Client: The target is a bacterial Clan AA aspartic protease: MIHGNVFGLQAQINLIICLSEPANIEIECVVDTGFEGFLTLPPVVITELGLPYIARIDANLADNSSIGVNVHLATILWQGIEREVAVLAMGSRPLIGTALLADYHLSIDFCDGGTVIVDDIL
The starting nanobody is: EVQLVESGGGLVQPGGSLTLSCAASGFTISGYYMAWYRQAPGKKRELVAGILDEDQTNYMDSVKGRFTISRDNAKNSVYLQMNSLRAEDTAVYYCAAGDLFNPNLNYWGQGTLVTVSS

Structure prediction before any mutation:
């Protein structure tokens, strides 16, 4: 079970990223149910954490343009389990997508300081 | 049924070479990110090398210049050429496959043991 809070009508949770050195860190992420991937991180954060590059992909935008996006690998602690997930190097803040939420229940109270919970589907 | 089957592990002396093979069945590896991971006793599993296509490969720092990942889409197979082996390369090596955007397609083999013994 993972807990977070709503601030400015954004559902936020802390994600644990497992690093070989020095230690695991927590990064505050916005839950984005419109993002179908695992995780996005700003490129500067990826560089600071030393997350290994694994690929570059072209993503199609809604206007039929495309952009190149670097993909990195992160080991995260998700629901008490270490997982290896693809991280897209993009944006100005970390986003958690539906690929991480798959098979879990998400509960959000949309008020200032409202509760965010990711737990098992009952 | 999806399977990844590793082979080519064994006992080798320091400075020696081994080639690991990973044969995939139940899916085609084209378009998949294919990777080799390893896990030594009492240590965390770590990414050794990965390949998205022939021009997009990645390696952990300690194996760069010694290990080479390759893929043969016609044989539905991935290979890891390991040269200049060291004692710290001793581990169980796992083949893995994943779509970078679909978590339900992560597949893992059962592993093959590589022992580098002086």
């Amino acid at each position: 079970m993972i807990h977070g809070n709503v601030f400015g009508l954004q559902a936020q949770i802390n994600l644990i990223i497992c690093l070989s050195e020095p230690a695991n860190i927590e990064i505050e992420c916005v839950v984005d149910t419109g993002f179908e991937g695992f995780l996005t991180l700003p490129p500067v954060v990826i560089t600071e954490l030393g997350l290994p590059y694994i690929a570059r992909i072209d993503a199609n935008l809604a206007d039929n343009s495309s952009i190149g996006v670097n993909v990195h690998l992160a080991t995260i602690l998700w629901q008490g389990i270490e997982r290896e997930v693809a991280v897209l190097a993009m944006g100005s803040r970390p986003l958690i997508g539906t690929a991480l939420l798959a098979d879990y229940h998400l509960s959000i109270d949309f008020c200032d300081g409202g509760t965010v919970i990711v737990d098992d589907i009952l | 049924e999806v399977q990844l089957v590793e082979s080519g592990g064994g006992l080798v002396q320091p400075g020696g070479s081994l080639t690991l093979s990973c044969a995939a069945s139940g899916f085609t590896i084209s378009g998949y990110y294919m990777a080799w991971y390893r896990q030594a006793p009492g240590k965390k599993r770590e990414l050794v090398a990965g390949i998205l296509d022939e021009d997009q490969t990645n390696y952990m720092d300690s194996v760069k210049g010694r290990f080479t990942i390759s893929r043969d889409n016609a044989k539905n197979s991935v290979y890891l050429q390991m040269n200049s082996l060291r004692a710290e390369d001793t581990a169980v090596y796992y083949c893995a496959a994943g779509d970078l955007f679909n978590p339900n397609l992560n597949y893992w083999g059962q592993g093959t043991l590589v022992t580098v013994s002086s």

Consultant: Every structure and outcome here is computed, so the rankings reflect predictions rather than measured affinities.

Client: True or false: with Leu100→Val, numbering sequentially along the nanobody, predicted binding falls below the start's.

Consultant: True. Leu100, in the binder's CDR3, lightly brushes a hydrophobic target patch including Ile54, Ile57, Val71 and Ala86. With valine, no reliable pose emerges, perhaps because the shorter side chain cannot reach that patch.

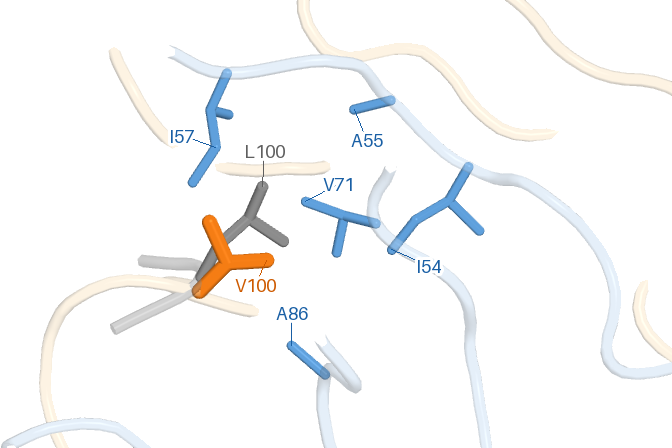
Leu100→Val, with the old side chain gray, the new one orange, and target Ile54, Ile57, Val71 and Ala86 blue. In every panel, a dashed line is a polar contact in that particular model; the description keeps to bonds found in a majority of the models.

Client: Explain briefly how Tyr33→Pro with Pro103→Leu changes binding.

Consultant: It sharply erodes predicted binding. Tyr33 in CDR1 rests on target Ile54, and Pro103 in CDR3 on target Ala99; the variant cannot be placed confidently. Adding or removing proline may reshape a loop, but either replacement could be responsible.

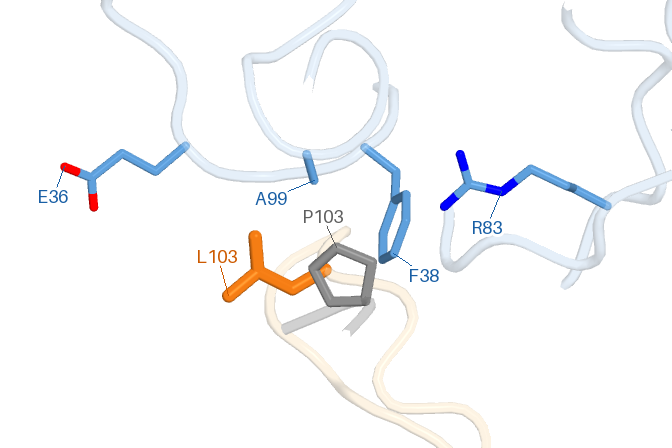
Pro103→Leu, laid onto the earlier pose, near target Phe38 and Ala99.

Client: In what direction, if any, does Asn58→Ala move binding?

Consultant: Steeply downward, by prediction. Asn58 in CDR2 lies against target Ile54, and with alanine the binder finds no convincing position. A methyl group may be too little to preserve that fit.

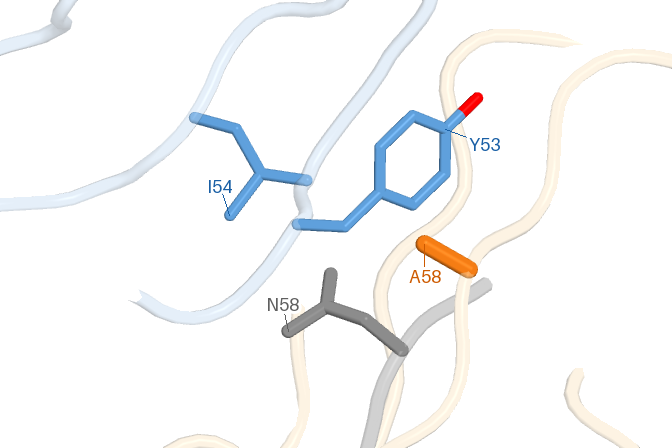
Asn58→Ala beside target Tyr53 and Ile54.

Client: Is Asn58→Asp with Leu100→Phe stronger or weaker than the running best?

Consultant: Far weaker in the prediction, with no dependable pose. Both original side chains sit by target Ile54, so added charge or added bulk might disturb that region. This trial cannot separate them.

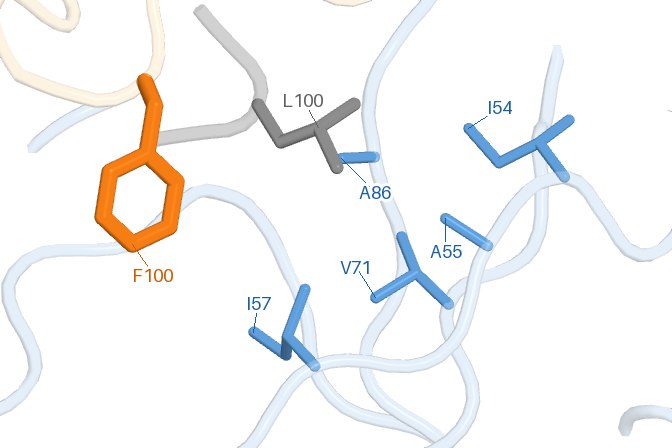
Leu100→Phe, laid onto the earlier pose, near target Ile54, Ile57 and Val71.

Client: True or false: Tyr33→Trp with Leu100→Ser binds less well than the running best.

Consultant: True, predicted binding is far poorer, and the placement is uncertain. The pair enlarges the ring against target Ile54 and puts a small polar group by the hydrophobic patch. Either could spoil the fit.

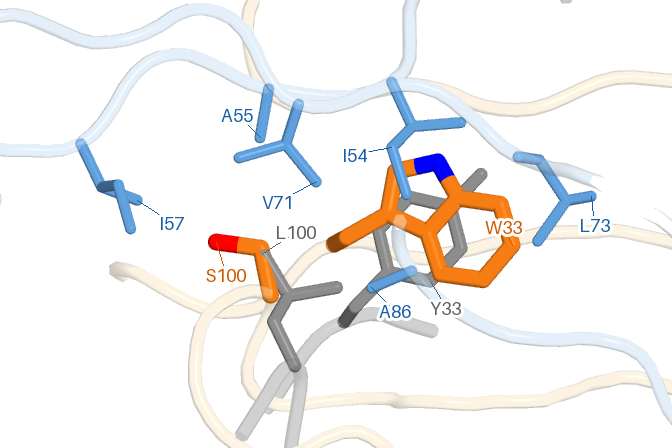
Tyr33→Trp and Leu100→Ser with target Ile54, Ile57, Val71 and Leu73.

Client: How does Phe101→Tyr change binding?

Consultant: It leaves predicted binding about as is. Phe101 in CDR3 contacts target Ile57 and Leu88. Tyrosine keeps Ile57, loses Leu88 and hydrogen-bonds to the backbone of target Asp58, while binder Pro103 picks up target Gly37. The gains and loss may cancel, and phenylalanine stays.

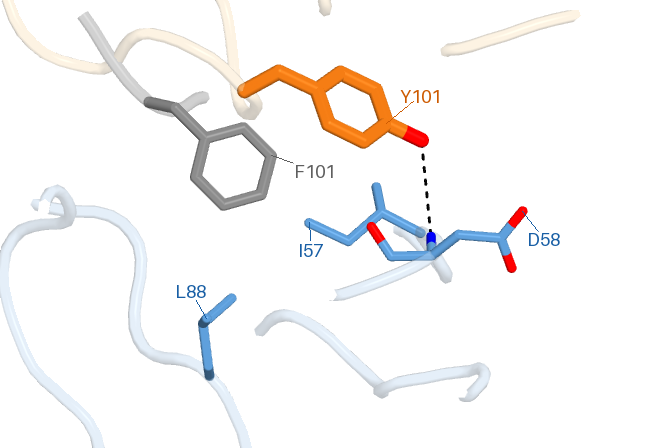
Phe101→Tyr with target Ile57, Asp58 and Leu88.

Client: Which way, if any, does Phe101→Asp move binding?

Consultant: Far downward in the model, leaving no credible pose. A small, charged side chain is probably a poor substitute for an aromatic ring against target Ile57 and Leu88.

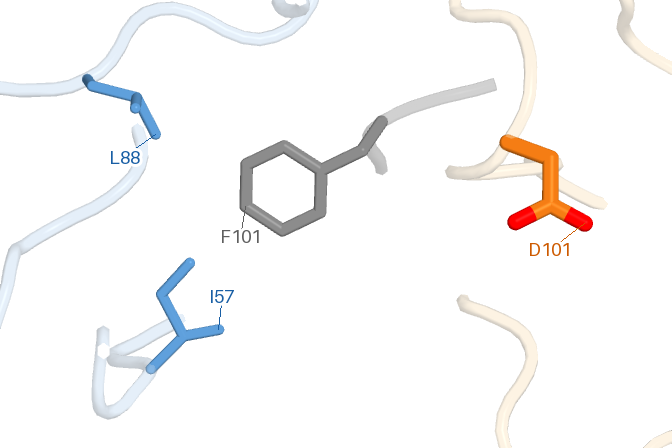
Phe101→Asp, laid onto the earlier pose, near target Ile57 and Leu88.

Client: Is the Gly98→Leu variant stronger or weaker?

Consultant: It is predicted to be far stronger, and becomes the running best. Gly98 in CDR3 has no steady target contact, whereas leucine reaches target Leu73, plausibly burying hydrophobic surface. Binder Leu47 also gains contact with target Pro52, and binder Gln56 with target Ala55.

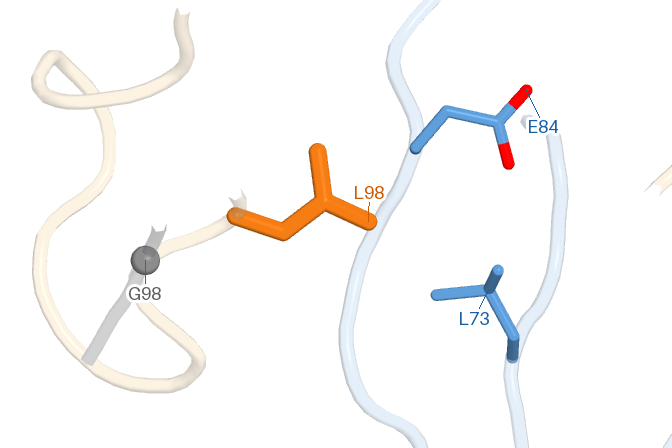
Gly98→Leu with target Leu73 and Glu84.

Client: True or false: adding Gln56→Trp weakens this Leu98 design.

Consultant: True, by a large predicted margin. Gln56 in CDR2 touches target Ala55 and hydrogen-bonds to the backbone of target Arg56. Tryptophan yields no trustworthy pose; its bulky ring probably cannot reproduce the slender amide's arrangement.

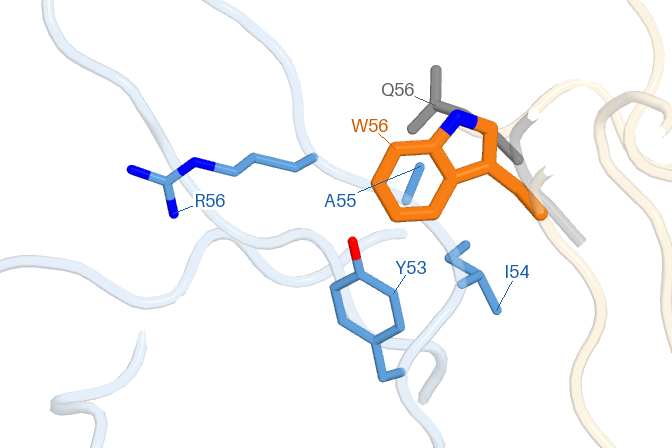
Gln56→Trp with target Tyr53, Ala55 and Arg56.

Client: What does Asn58→Asp alone do to binding?

Consultant: It severely erodes predicted binding, and the pose is unresolved. Aspartate is nearly the size of asparagine, which suggests that the trouble beside target Ile54 is the negative charge or the lost amide.

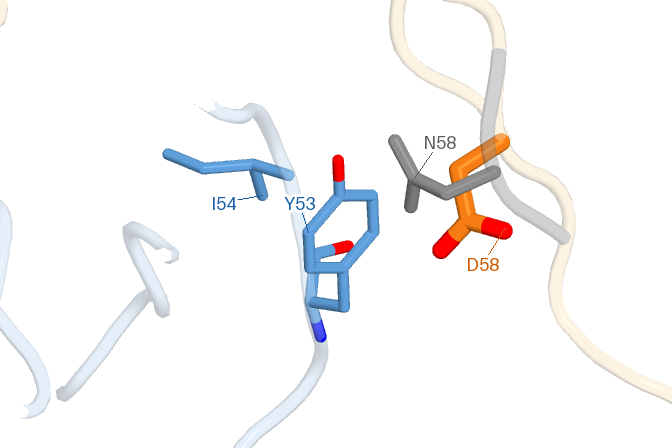
Asn58→Asp beside target Tyr53 and Ile54.

Client: In what direction, if any, does Asn58→Asp with Phe101→Asn move it?

Consultant: Far downward in the prediction, with no settled placement. The pair replaces the side chains contacting target Ile54 and Ile57. Asp58 is very costly alone, so Asn101's share is unknown.

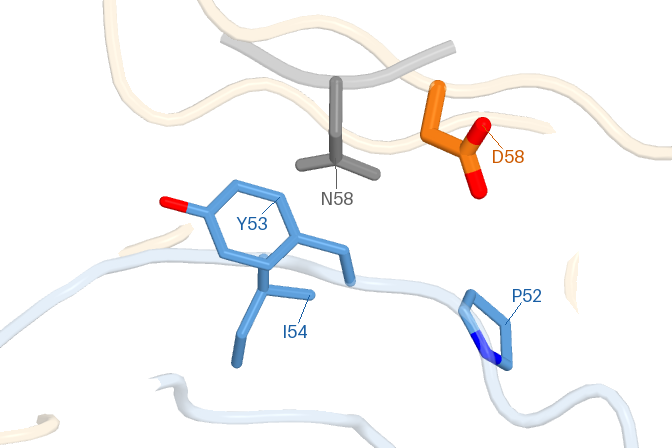
Asn58→Asp with target Pro52, Tyr53 and Ile54.

Client: Is Leu100→Phe with Asn102→Tyr stronger or weaker?

Consultant: Neither; it is predicted to be about on par, and is not kept. Leu100 contacts target Ile54 and Ala86, and phenylalanine adds Ile57 and Val71. In the same loop, Asn102 grazes target Phe38, while tyrosine lies against target Glu36.

The pose also shifts. Binder Tyr33 moves from target Ile54 to Ala55 and binder Phe101 gains target Ala59 and Val69, but framework Tyr37 and Leu47 lose their packing against target Glu84 and Pro52. These losses may offset the gains.

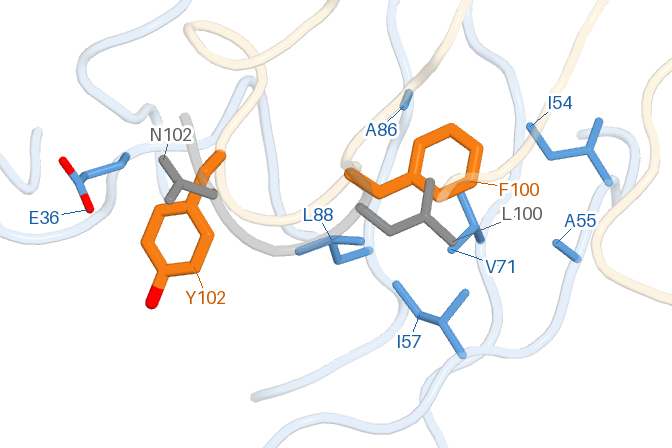
Leu100→Phe and Asn102→Tyr, with the old binder laid onto the new pose, near target Glu36, Ile54, Ile57 and Val71.

Client: True or false: with Gln56→Asp, the binder falls short of the running best.

Consultant: True, it is expected to bind less well. Glutamine's contact with target Ala55 and its hydrogen bond to target Arg56 vanish, with nothing steady in their place. Aspartate is shorter and cannot donate a hydrogen bond, either of which may matter.

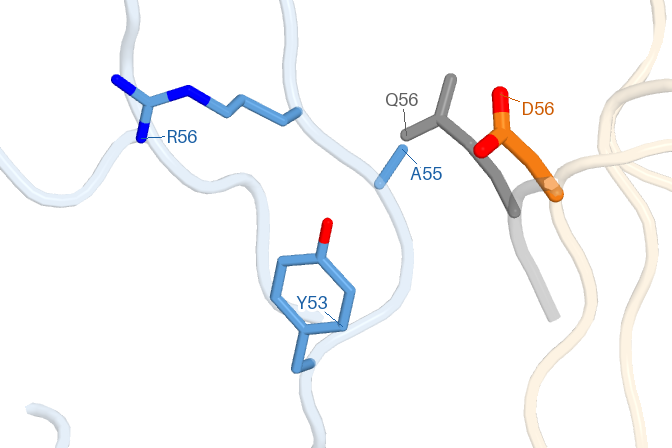
Gln56→Asp with target Tyr53, Ala55 and Arg56.

Client: Explain how Asn58→Gln with Phe101→Glu changes binding.

Consultant: It greatly erodes modelled binding. Gln58 meets target Tyr53 instead of Ile54, and Glu101 gives up target Ile57, only skimming Phe38 and Ala99. Binder Leu52 and Gln56 both lose target Ala55, although framework Lys44 gains target Ser20. Lost hydrophobic packing is a likely cause, but neither replacement is tested alone.

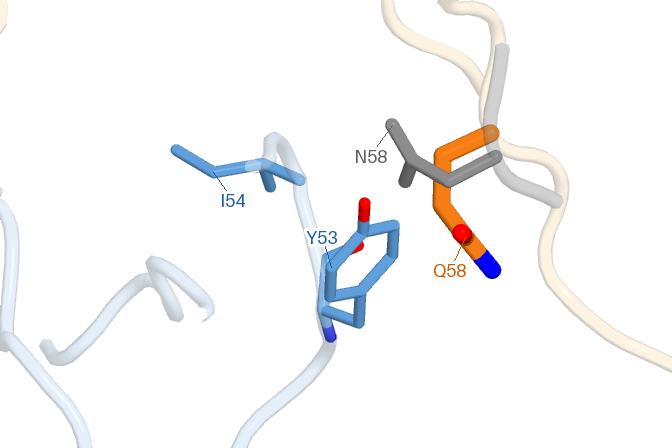
Asn58→Gln beside target Tyr53 and Ile54.

Client: Which way, if any, does Gln56→Gly move binding?

Consultant: Downward, as computed. Glycine keeps neither of glutamine's contacts, with target Ala55 and Arg56, and binder Leu52 loses Ala55 too. Glutamine may help hold CDR2 against this target strand.

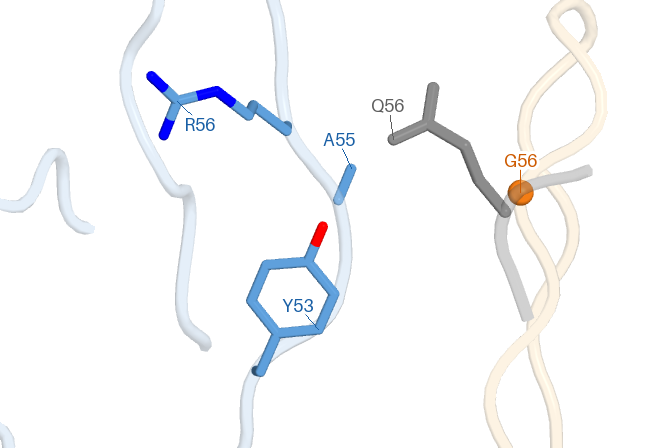
Gln56→Gly with target Tyr53, Ala55 and Arg56.

Client: Is Asn58→Pro stronger or weaker than the running best?

Consultant: Weaker, in the prediction. Proline keeps target Ile54 and adds Tyr53, binder Tyr33 hydrogen-bonds to the Ile54 backbone, and binder Gln56 leans on target Arg56. However, binder Tyr37, Leu52 and Leu98 lose their packing against target Glu84, Ala55 and Leu73, respectively. The local gains seem to cost more across the interface.

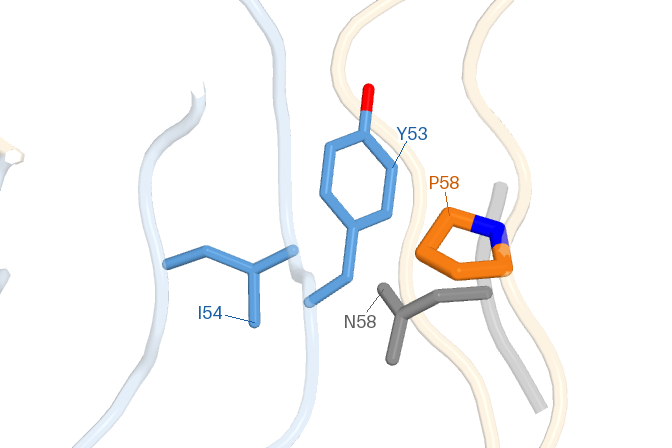
Asn58→Pro beside target Tyr53 and Ile54.

Client: True or false: with Asn104→Tyr, the binder no longer matches the running best in binding.

Consultant: It is false that it falls behind: it is predicted to bind better, and Tyr104 joins Leu98 in the running best. Asn104 in CDR3 scarcely reaches target Asp103. Tyrosine rests against target Ala102 and Asp103 and hydrogen-bonds to the latter, so a long ring with a polar tip appears to suit this loop. Binder Phe101 gains target Gly37, though Leu98 loses target Leu73.

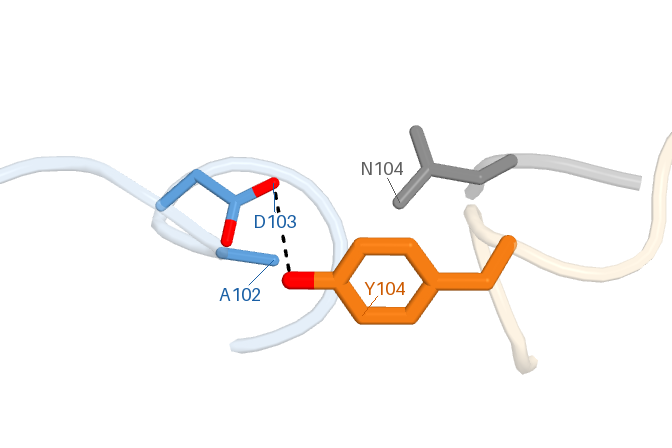
Asn104→Tyr with target Ala102 and Asp103.

Client: How does Leu52→Tyr with Asn106→Thr change binding?

Consultant: It boosts predicted binding, and both are kept. Leu52 in CDR2 contacts target Ala55, while tyrosine spans Ala55 and Ile57. Asn106 in CDR3 grazes target Glu84; threonine has no steady contact, and framework Arg45 now forms a salt bridge with Glu84. The broader packing and the charge pair may both help, but neither replacement can take sole credit.

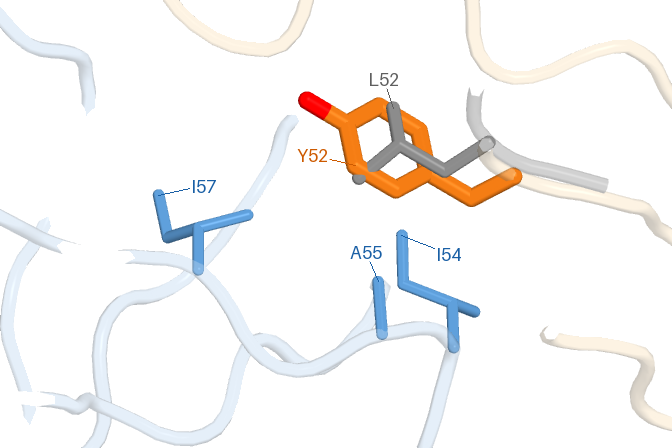
Leu52→Tyr with target Ile54, Ala55 and Ile57.

Client: Which design ranks highest overall?

Consultant: The one carrying Leu52→Tyr, Gly98→Leu, Asn104→Tyr and Asn106→Thr, which has a confidently modelled interface and is predicted to bind far better than the start: EVQLVESGGGLVQPGGSLTLSCAASGFTISGYYMAWYRQAPGKKRELVAGIYDEDQTNYMDSVKGRFTISRDNAKNSVYLQMNSLRAEDTAVYYCAALDLFNPYLTYWGQGTLVTVSS

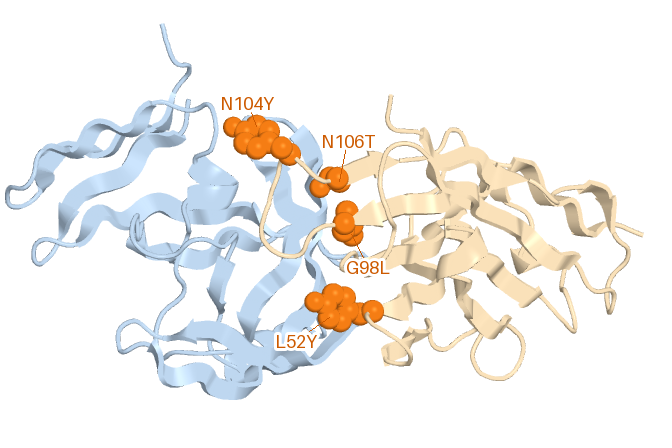
The whole final complex, with the target pale blue, the binder pale orange and the side chains that differ from the start as orange spheres.

Client: What does this target want from a binder?

Consultant: The predictions favor close packing along the target strand from Ile54 to Ile57 and on its hydrophobic neighbours. Binder Tyr33 and Asn58 cover target Ile54, and binder Tyr52 covers target Ala55 and Ile57. Binder Gln56 reaches the backbone of target Arg56. Binder position 100 suits a sizeable hydrophobic side chain against target Ile57, Val71 and Ala86, and position 101 an aromatic ring against Ile57.

Around that core, they favor leucine over glycine at binder position 98, although its contact with target Leu73 does not persist and may not explain the benefit. Binder Pro103 sits on target Phe38 and Ala99, and binder Tyr104 supplies packing and a hydrogen bond at target Asp103. The framework contributes too: Tyr37 and Leu47 meet target Leu73, while Tyr37, Trp108 and the positive Arg45 surround target Glu84.

The predictions argue against shortening binder Leu100 to valine, putting aspartate at 56, 58 or 101, replacing Gln56 with glycine or tryptophan, and replacing Asn58 with alanine or proline. They favor added contacts that leave most of the existing interface in place.